# Interface review of a minibinder for a Moorella MoaD/ThiS family protein

The target was a MoaD/ThiS family protein from Moorella.

Target sequence: MRIAVRYLGPASSFSNTASDVLEFDRPVSLQQVLDTITARHNYNFTPPAWALLLEGRGVANENWAGILIEADAEITILPHLSGG

Starting binder sequence: MSVVEMKFLTSVETLEDVVEIFRENGQNEIADELERAVREAKRNGTRIMRASLRNMRRVLEDARERLEAQPNTELLISIVKITLSYVNSLLRQ

Predicted structure:
């Protein structure tokens, strides 16, 4: 299973790349994908500073931990302006 | 440089990358308009920040309307909505 990640704007400075391809041998949670990104790039993308699109759909802040990815997917990470 | 000015520059940098996504998805006309807004914002820097933000908002709103009339544009619409929310938040400050 392959997950493509694209980092927009300053997200690419924290990841040190414009994109990643992550490979998993089974279904994984979005949190497991984020943990892999953190391990690879030594930076933890979290809400509310960052917005995340999964298959072109925004992921609500409270749902980053719980979504299961069962097939090849695309993730986009970009800045999100949060309150305070 | 203020926090608001830094966030403005973040929005310009983000929109610059958005242009490339639009081109990859065959939306060259919208990409051209977004790119023109990016180039104007970069040329002016933070000197006329609010005018640049209003121009970016206008182009993003037009992009959203045009994309909503097309099939299979969910990714692009989502990116526009998030970027527009960012721009609108700066304009409210």

Nothing was measured in a lab; every structure and outcome here was predicted by computation.

## The faces of binder helices 1 and 4

In the first step, the Glu20Trp and Leu75Thr variant was predicted to bind far less strongly than the starting design, which remained the template, the best design so far. Binder Glu20 had no steady target contact, while Leu75 rested against target Gly56. The variant could not be placed reliably on the target, and neither mutation could be blamed alone.

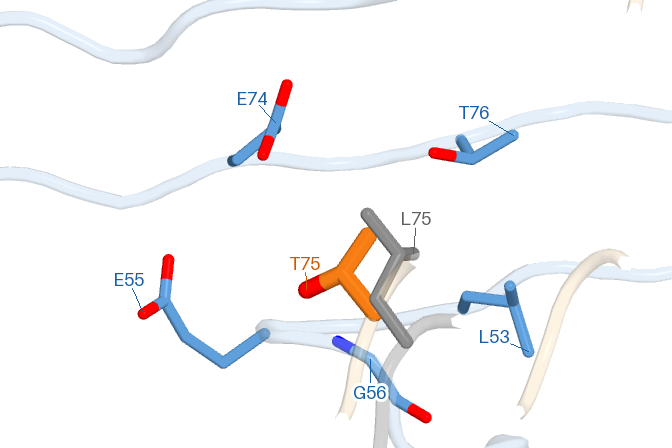
Leu75Thr near target Leu53, Glu55 and Gly56, with the old side chain gray, the new one orange and target residues blue. Only one of the repeated predictions is pictured each time, with dashes for its possible hydrogen bonds; the discussion ignores those that don't recur across predictions.

The computed verdict on Glu20Asp with Ile79Thr was greatly reduced binding. Binder Ile79 had only grazed target Leu53, and Glu20 had no regular partner, yet the variant found no dependable binding position. Those sparse contacts did not explain the loss.

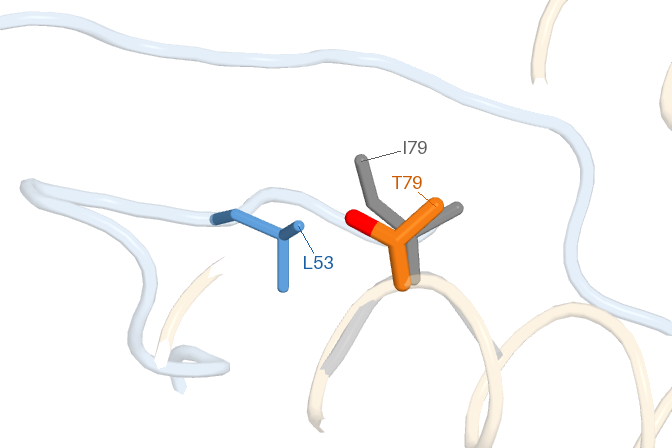
Ile79Thr beside target Leu53, with the variant laid onto the earlier design's pose.

Glu13Ser with Ile82Ser impaired predicted binding. Binder Glu13 had lain against target Gly9 and Pro10, and Ile82 against the hydrophobic strand residues Ala51, Leu53 and Leu78. A small, polar serine would plausibly cover that patch poorly, but the variant's placement was uncertain and the mutations were not separated.

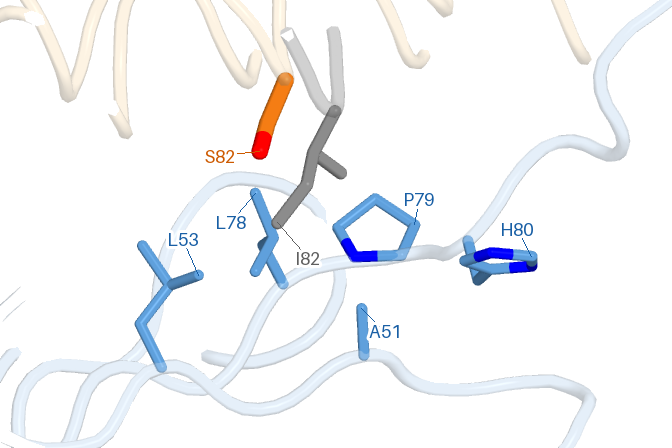
Ile82Ser near target Ala51, Leu53 and Leu78.

## The target's Glu55 to Arg57 loop

The binder's Glu74Arg variant was predicted to bind far more strongly and became the template. The glutamate, on helix 4, had scarcely reached target Gly56 and Arg57. Arginine packed against both and hydrogen-bonded to the backbone of target Glu55. Its reach and hydrogen-bond donors apparently outweighed the cost of approaching the like charge of target Arg57.

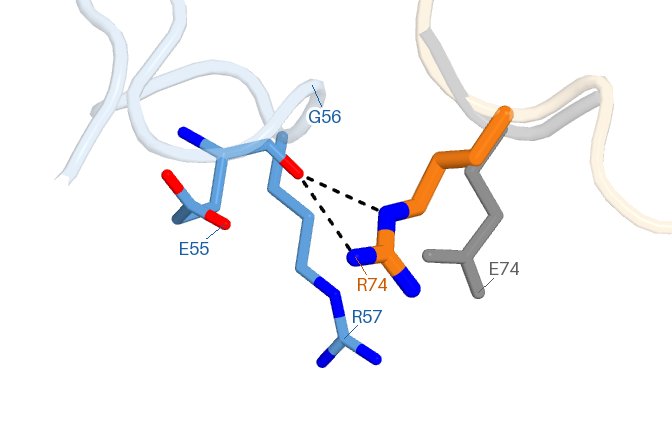
Glu74Arg beside target Glu55, Gly56 and Arg57.

## The target's first strand and the Leu81 patch

The modelled verdict on Asp17Tyr with Ile21Tyr was sharply reduced binding. On helix 1, Asp17 had touched target Leu8 and hydrogen-bonded to the Gly9 backbone, while Ile21 had met target Arg6 and Leu8. No trustworthy pose emerged for the variant, perhaps because two bulky rings crowded this closely fitted face.

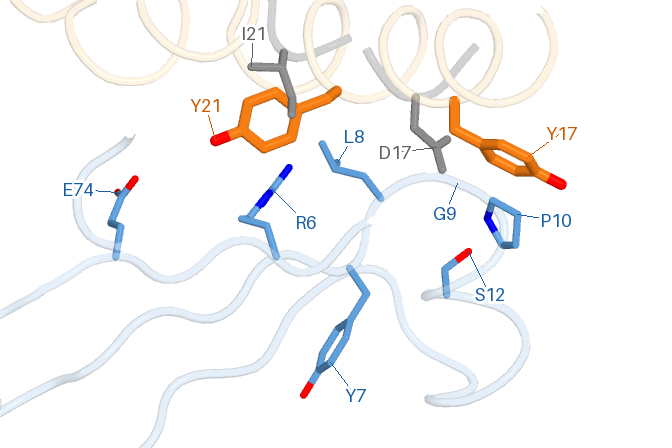
Asp17Tyr and Ile21Tyr near target Arg6, Leu8 and Gly9.

Leu9Phe with Tyr86His severely impaired predicted binding. Binder Leu9 had no lasting target contact, whereas Tyr86, on helix 4, had spanned target Pro79, His80 and Leu81. The variant's position was too uncertain to reveal new contacts, and either mutation could have contributed.

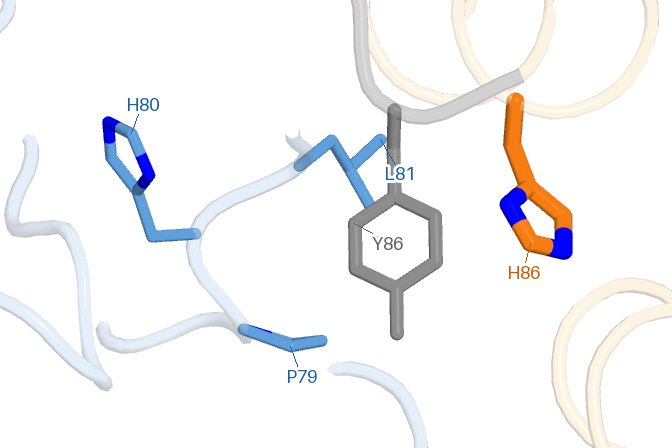
Tyr86His beside target Pro79, His80 and Leu81.

The Ile21Val and Asn25Arg variant was expected to bind far more strongly, and both mutations entered the template. The smaller Val21 kept its contact with target Arg6 but gave up Leu8. One helical turn along, Asn25 had lacked a steady partner, whereas Arg25 formed a salt bridge with the target's Glu74. That charge pair was a plausible source of the gain, although no variant isolated it.

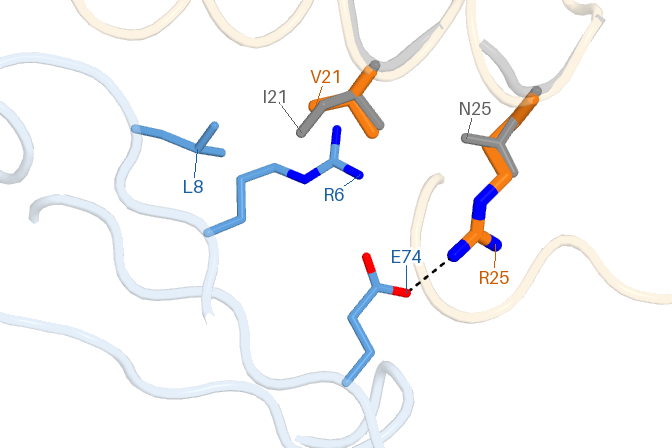
Ile21Val and Asn25Arg near target Arg6, Leu8 and Glu74.

For Glu13Lys with Tyr86Trp, the computed verdict was much weaker binding. In the template, Glu13 met target Gly9 and Pro10, and Tyr86 met target His80 and Leu81. The variant reversed one charge and enlarged one ring, and without a reliable pose their effects could not be told apart.

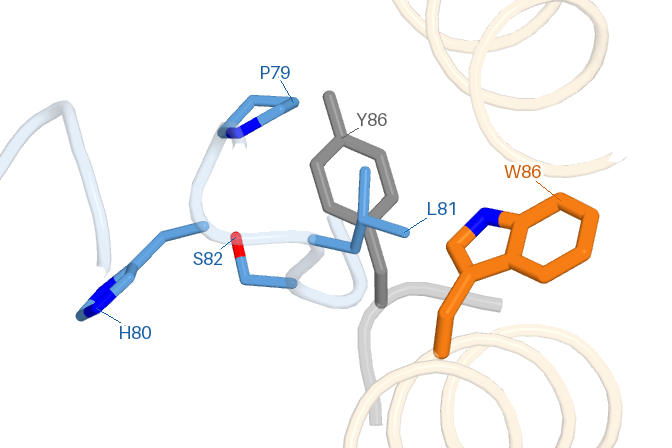
Tyr86Trp near target Pro79, His80, Leu81 and Ser82.

Val18Leu greatly impaired modelled binding. Both side chains at this helix 1 position only brushed target Leu8. Elsewhere, binder Thr14 lost its contact with target Pro79, while binder Ile79 gained target Leu8 and Thr76. The larger leucine may have shifted how the helices sat on the target.

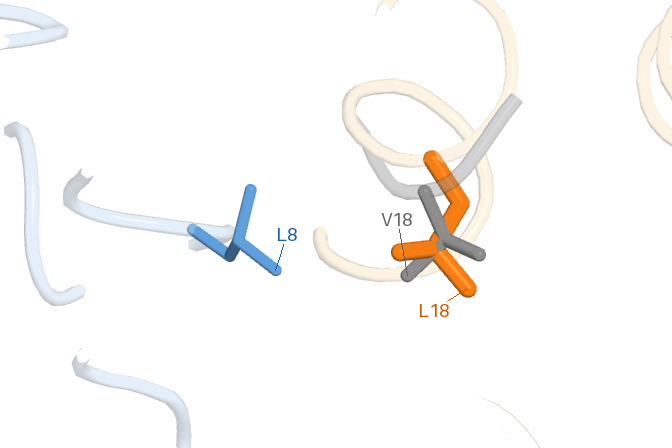
Val18Leu beside target Leu8.

## Contacts around target Arg6, Gly9 and Arg57

The Glu24Met and Ser89Ala variant was predicted to bind about as strongly as the template and was not kept. Met24 replaced a salt bridge to target Arg6 with simple packing, and Ala89 touched target Leu81 as serine had. Binder Val21 lost target Arg6, while Ile79 gained target Leu8. The salt bridge thus seemed dispensable, at least in this pairing.

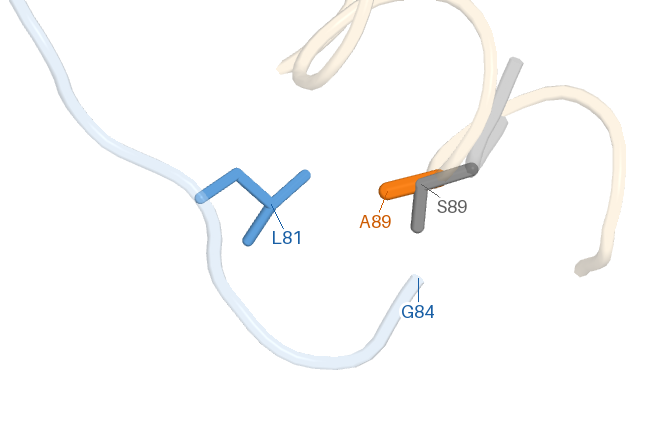
Ser89Ala near target Leu81 and Gly84.

The predicted verdict on Glu24Met with Arg74Gln was greatly reduced binding. The contact changes at binder positions 21, 24 and 79 repeated those of the previous step, pointing toward Arg74Gln as the likelier cause. Arg74 had pressed against target Gly56 and Arg57, which the shorter glutamine hardly reached, much like the starting glutamate.

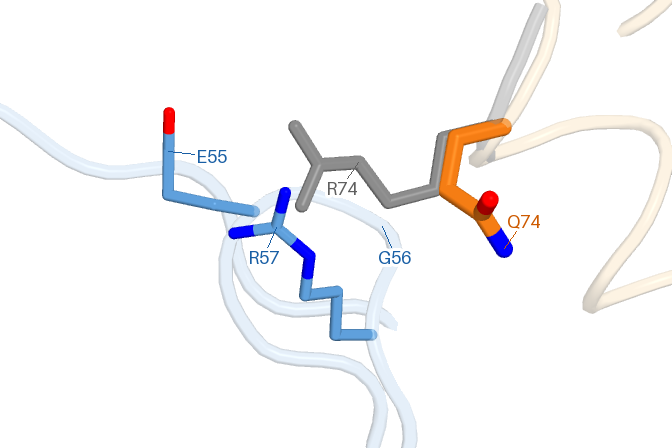
Arg74Gln beside target Glu55, Gly56 and Arg57.

Asp17Thr impaired predicted binding. Threonine preserved both the contact with target Leu8 and the hydrogen bond to the Gly9 backbone, and binder Ile79 also picked up target Leu8. The contacts left the loss unexplained, though aspartate's charge or shape may have suited this site better.

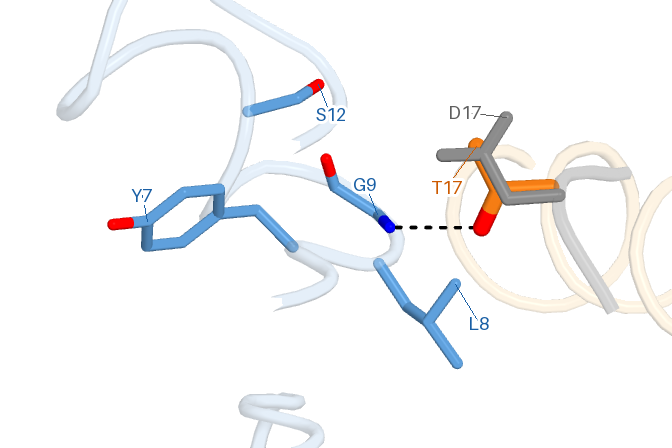
Asp17Thr near target Tyr7, Leu8, Gly9 and Ser12.

## The target's C-terminal tail and the Leu53 surface

The Thr10Ala and Ser89Val variant was predicted to bind more strongly and became the template. On helix 1, Ala10 kept target Pro10 but lost Pro79. On helix 4, Val89 retained target Leu81 and added Ser82. A branched, nonpolar side chain may have fitted the tail better than serine, but the gain could only be assigned to the pair.

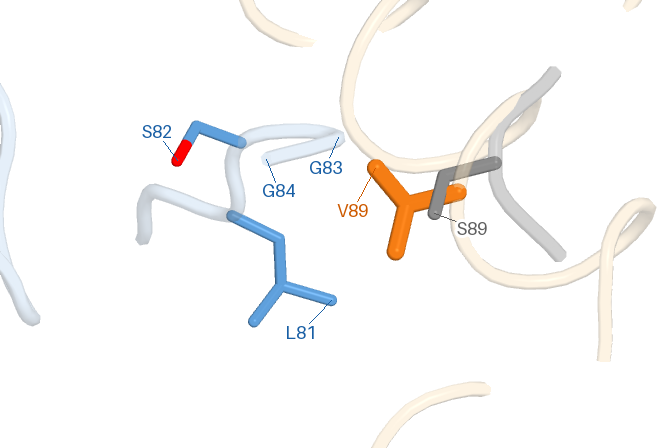
Ser89Val near target Leu81, Ser82, Gly83 and Gly84.

The computed verdict on Tyr86His alone was reduced binding. Histidine still touched target Pro79 and Leu81 and added hydrogen bonds to both backbones, but lost tyrosine's contact with target His80. Binder Ala10 also parted from target Pro10, and binder Leu90 from target Leu81. Tyrosine's fit appeared to matter more here than extra hydrogen bonds.

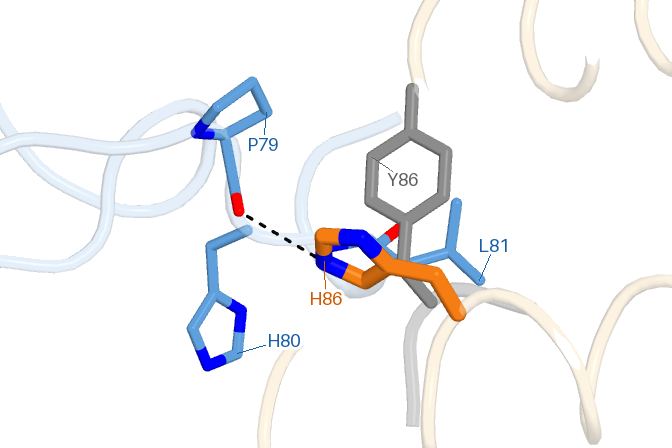
Tyr86His next to target Pro79, His80 and Leu81.

Ala10Asp with Ser78Tyr severely impaired modelled binding. Asp10 met target Pro10 as alanine had. Ser78 had touched target Leu53 and hydrogen-bonded to the Gly56 backbone; Tyr78 kept Leu53 and reached target Arg57 and Gly58, but lost that bond. Binder Arg74 also lost its hydrogen bond to the target's Glu55 backbone. The ring may have disturbed the fit along this loop, although the new charge at position 10 could also have contributed.

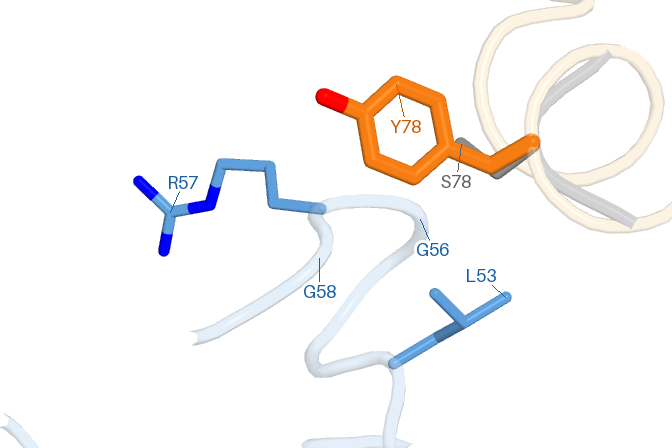
Ser78Tyr near target Leu53, Gly56, Arg57 and Gly58.

The Arg92Leu variant was expected to bind about as strongly, and the template stayed unchanged. Arg92, at the end of helix 4, had only skimmed target Gly83, and leucine made no steady contact. This position probably lay too far toward the edge to matter much.

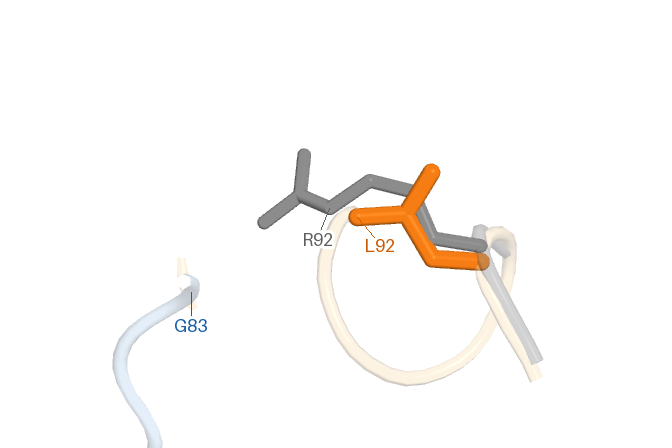
Arg92Leu near target Gly83.

## The whole interface

The best design carried Thr10Ala, Ile21Val, Asn25Arg, Glu74Arg and Ser89Val. It was predicted to bind far more strongly than the starting design, with a confidently modelled interface.

Final binder sequence: MSVVEMKFLASVETLEDVVEVFRERGQNEIADELERAVREAKRNGTRIMRASLRNMRRVLEDARERLEAQPNTRLLISIVKITLSYVNVLLRQ

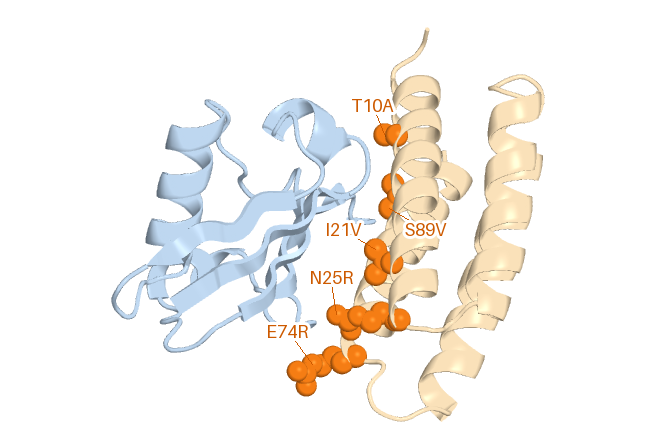
The final complex, with the target pale blue, the binder pale orange and side chains that differ from the start as orange spheres.

On binder helix 4, the predictions favored a long arginine at 74 and a small hydrogen-bonding serine at 78, both engaging the backbone of the target's Glu55 to Arg57 loop, with Leu75 alongside. Hydrophobic Ile82 covered target Ala51, Leu53 and Leu78. Tyrosine at 86 spanned target Pro79 to Leu81, with nonpolar Val89 and Leu90 joining it at Leu81.

On helix 1, they favored aspartate at 17 against target Leu8 and Gly9, compact valines at 18 and 21, and a positive side chain at 25 facing target Glu74. Binder Lys7, Ala10, Glu13 and Thr14 completed the packing, while positions 24 and 92 appeared more tolerant. The preferences at 17, 18, 74 and 86 rested on single mutations; those drawn from pairs were less certain.

The predictions argued against leucine at 18, threonine at 17, shorter side chains at 74 and histidine at 86. Paired mutations also cautioned against bulky rings at 17, 21 and 78, tryptophan at 86, and small polar replacements at 75, 79 and 82.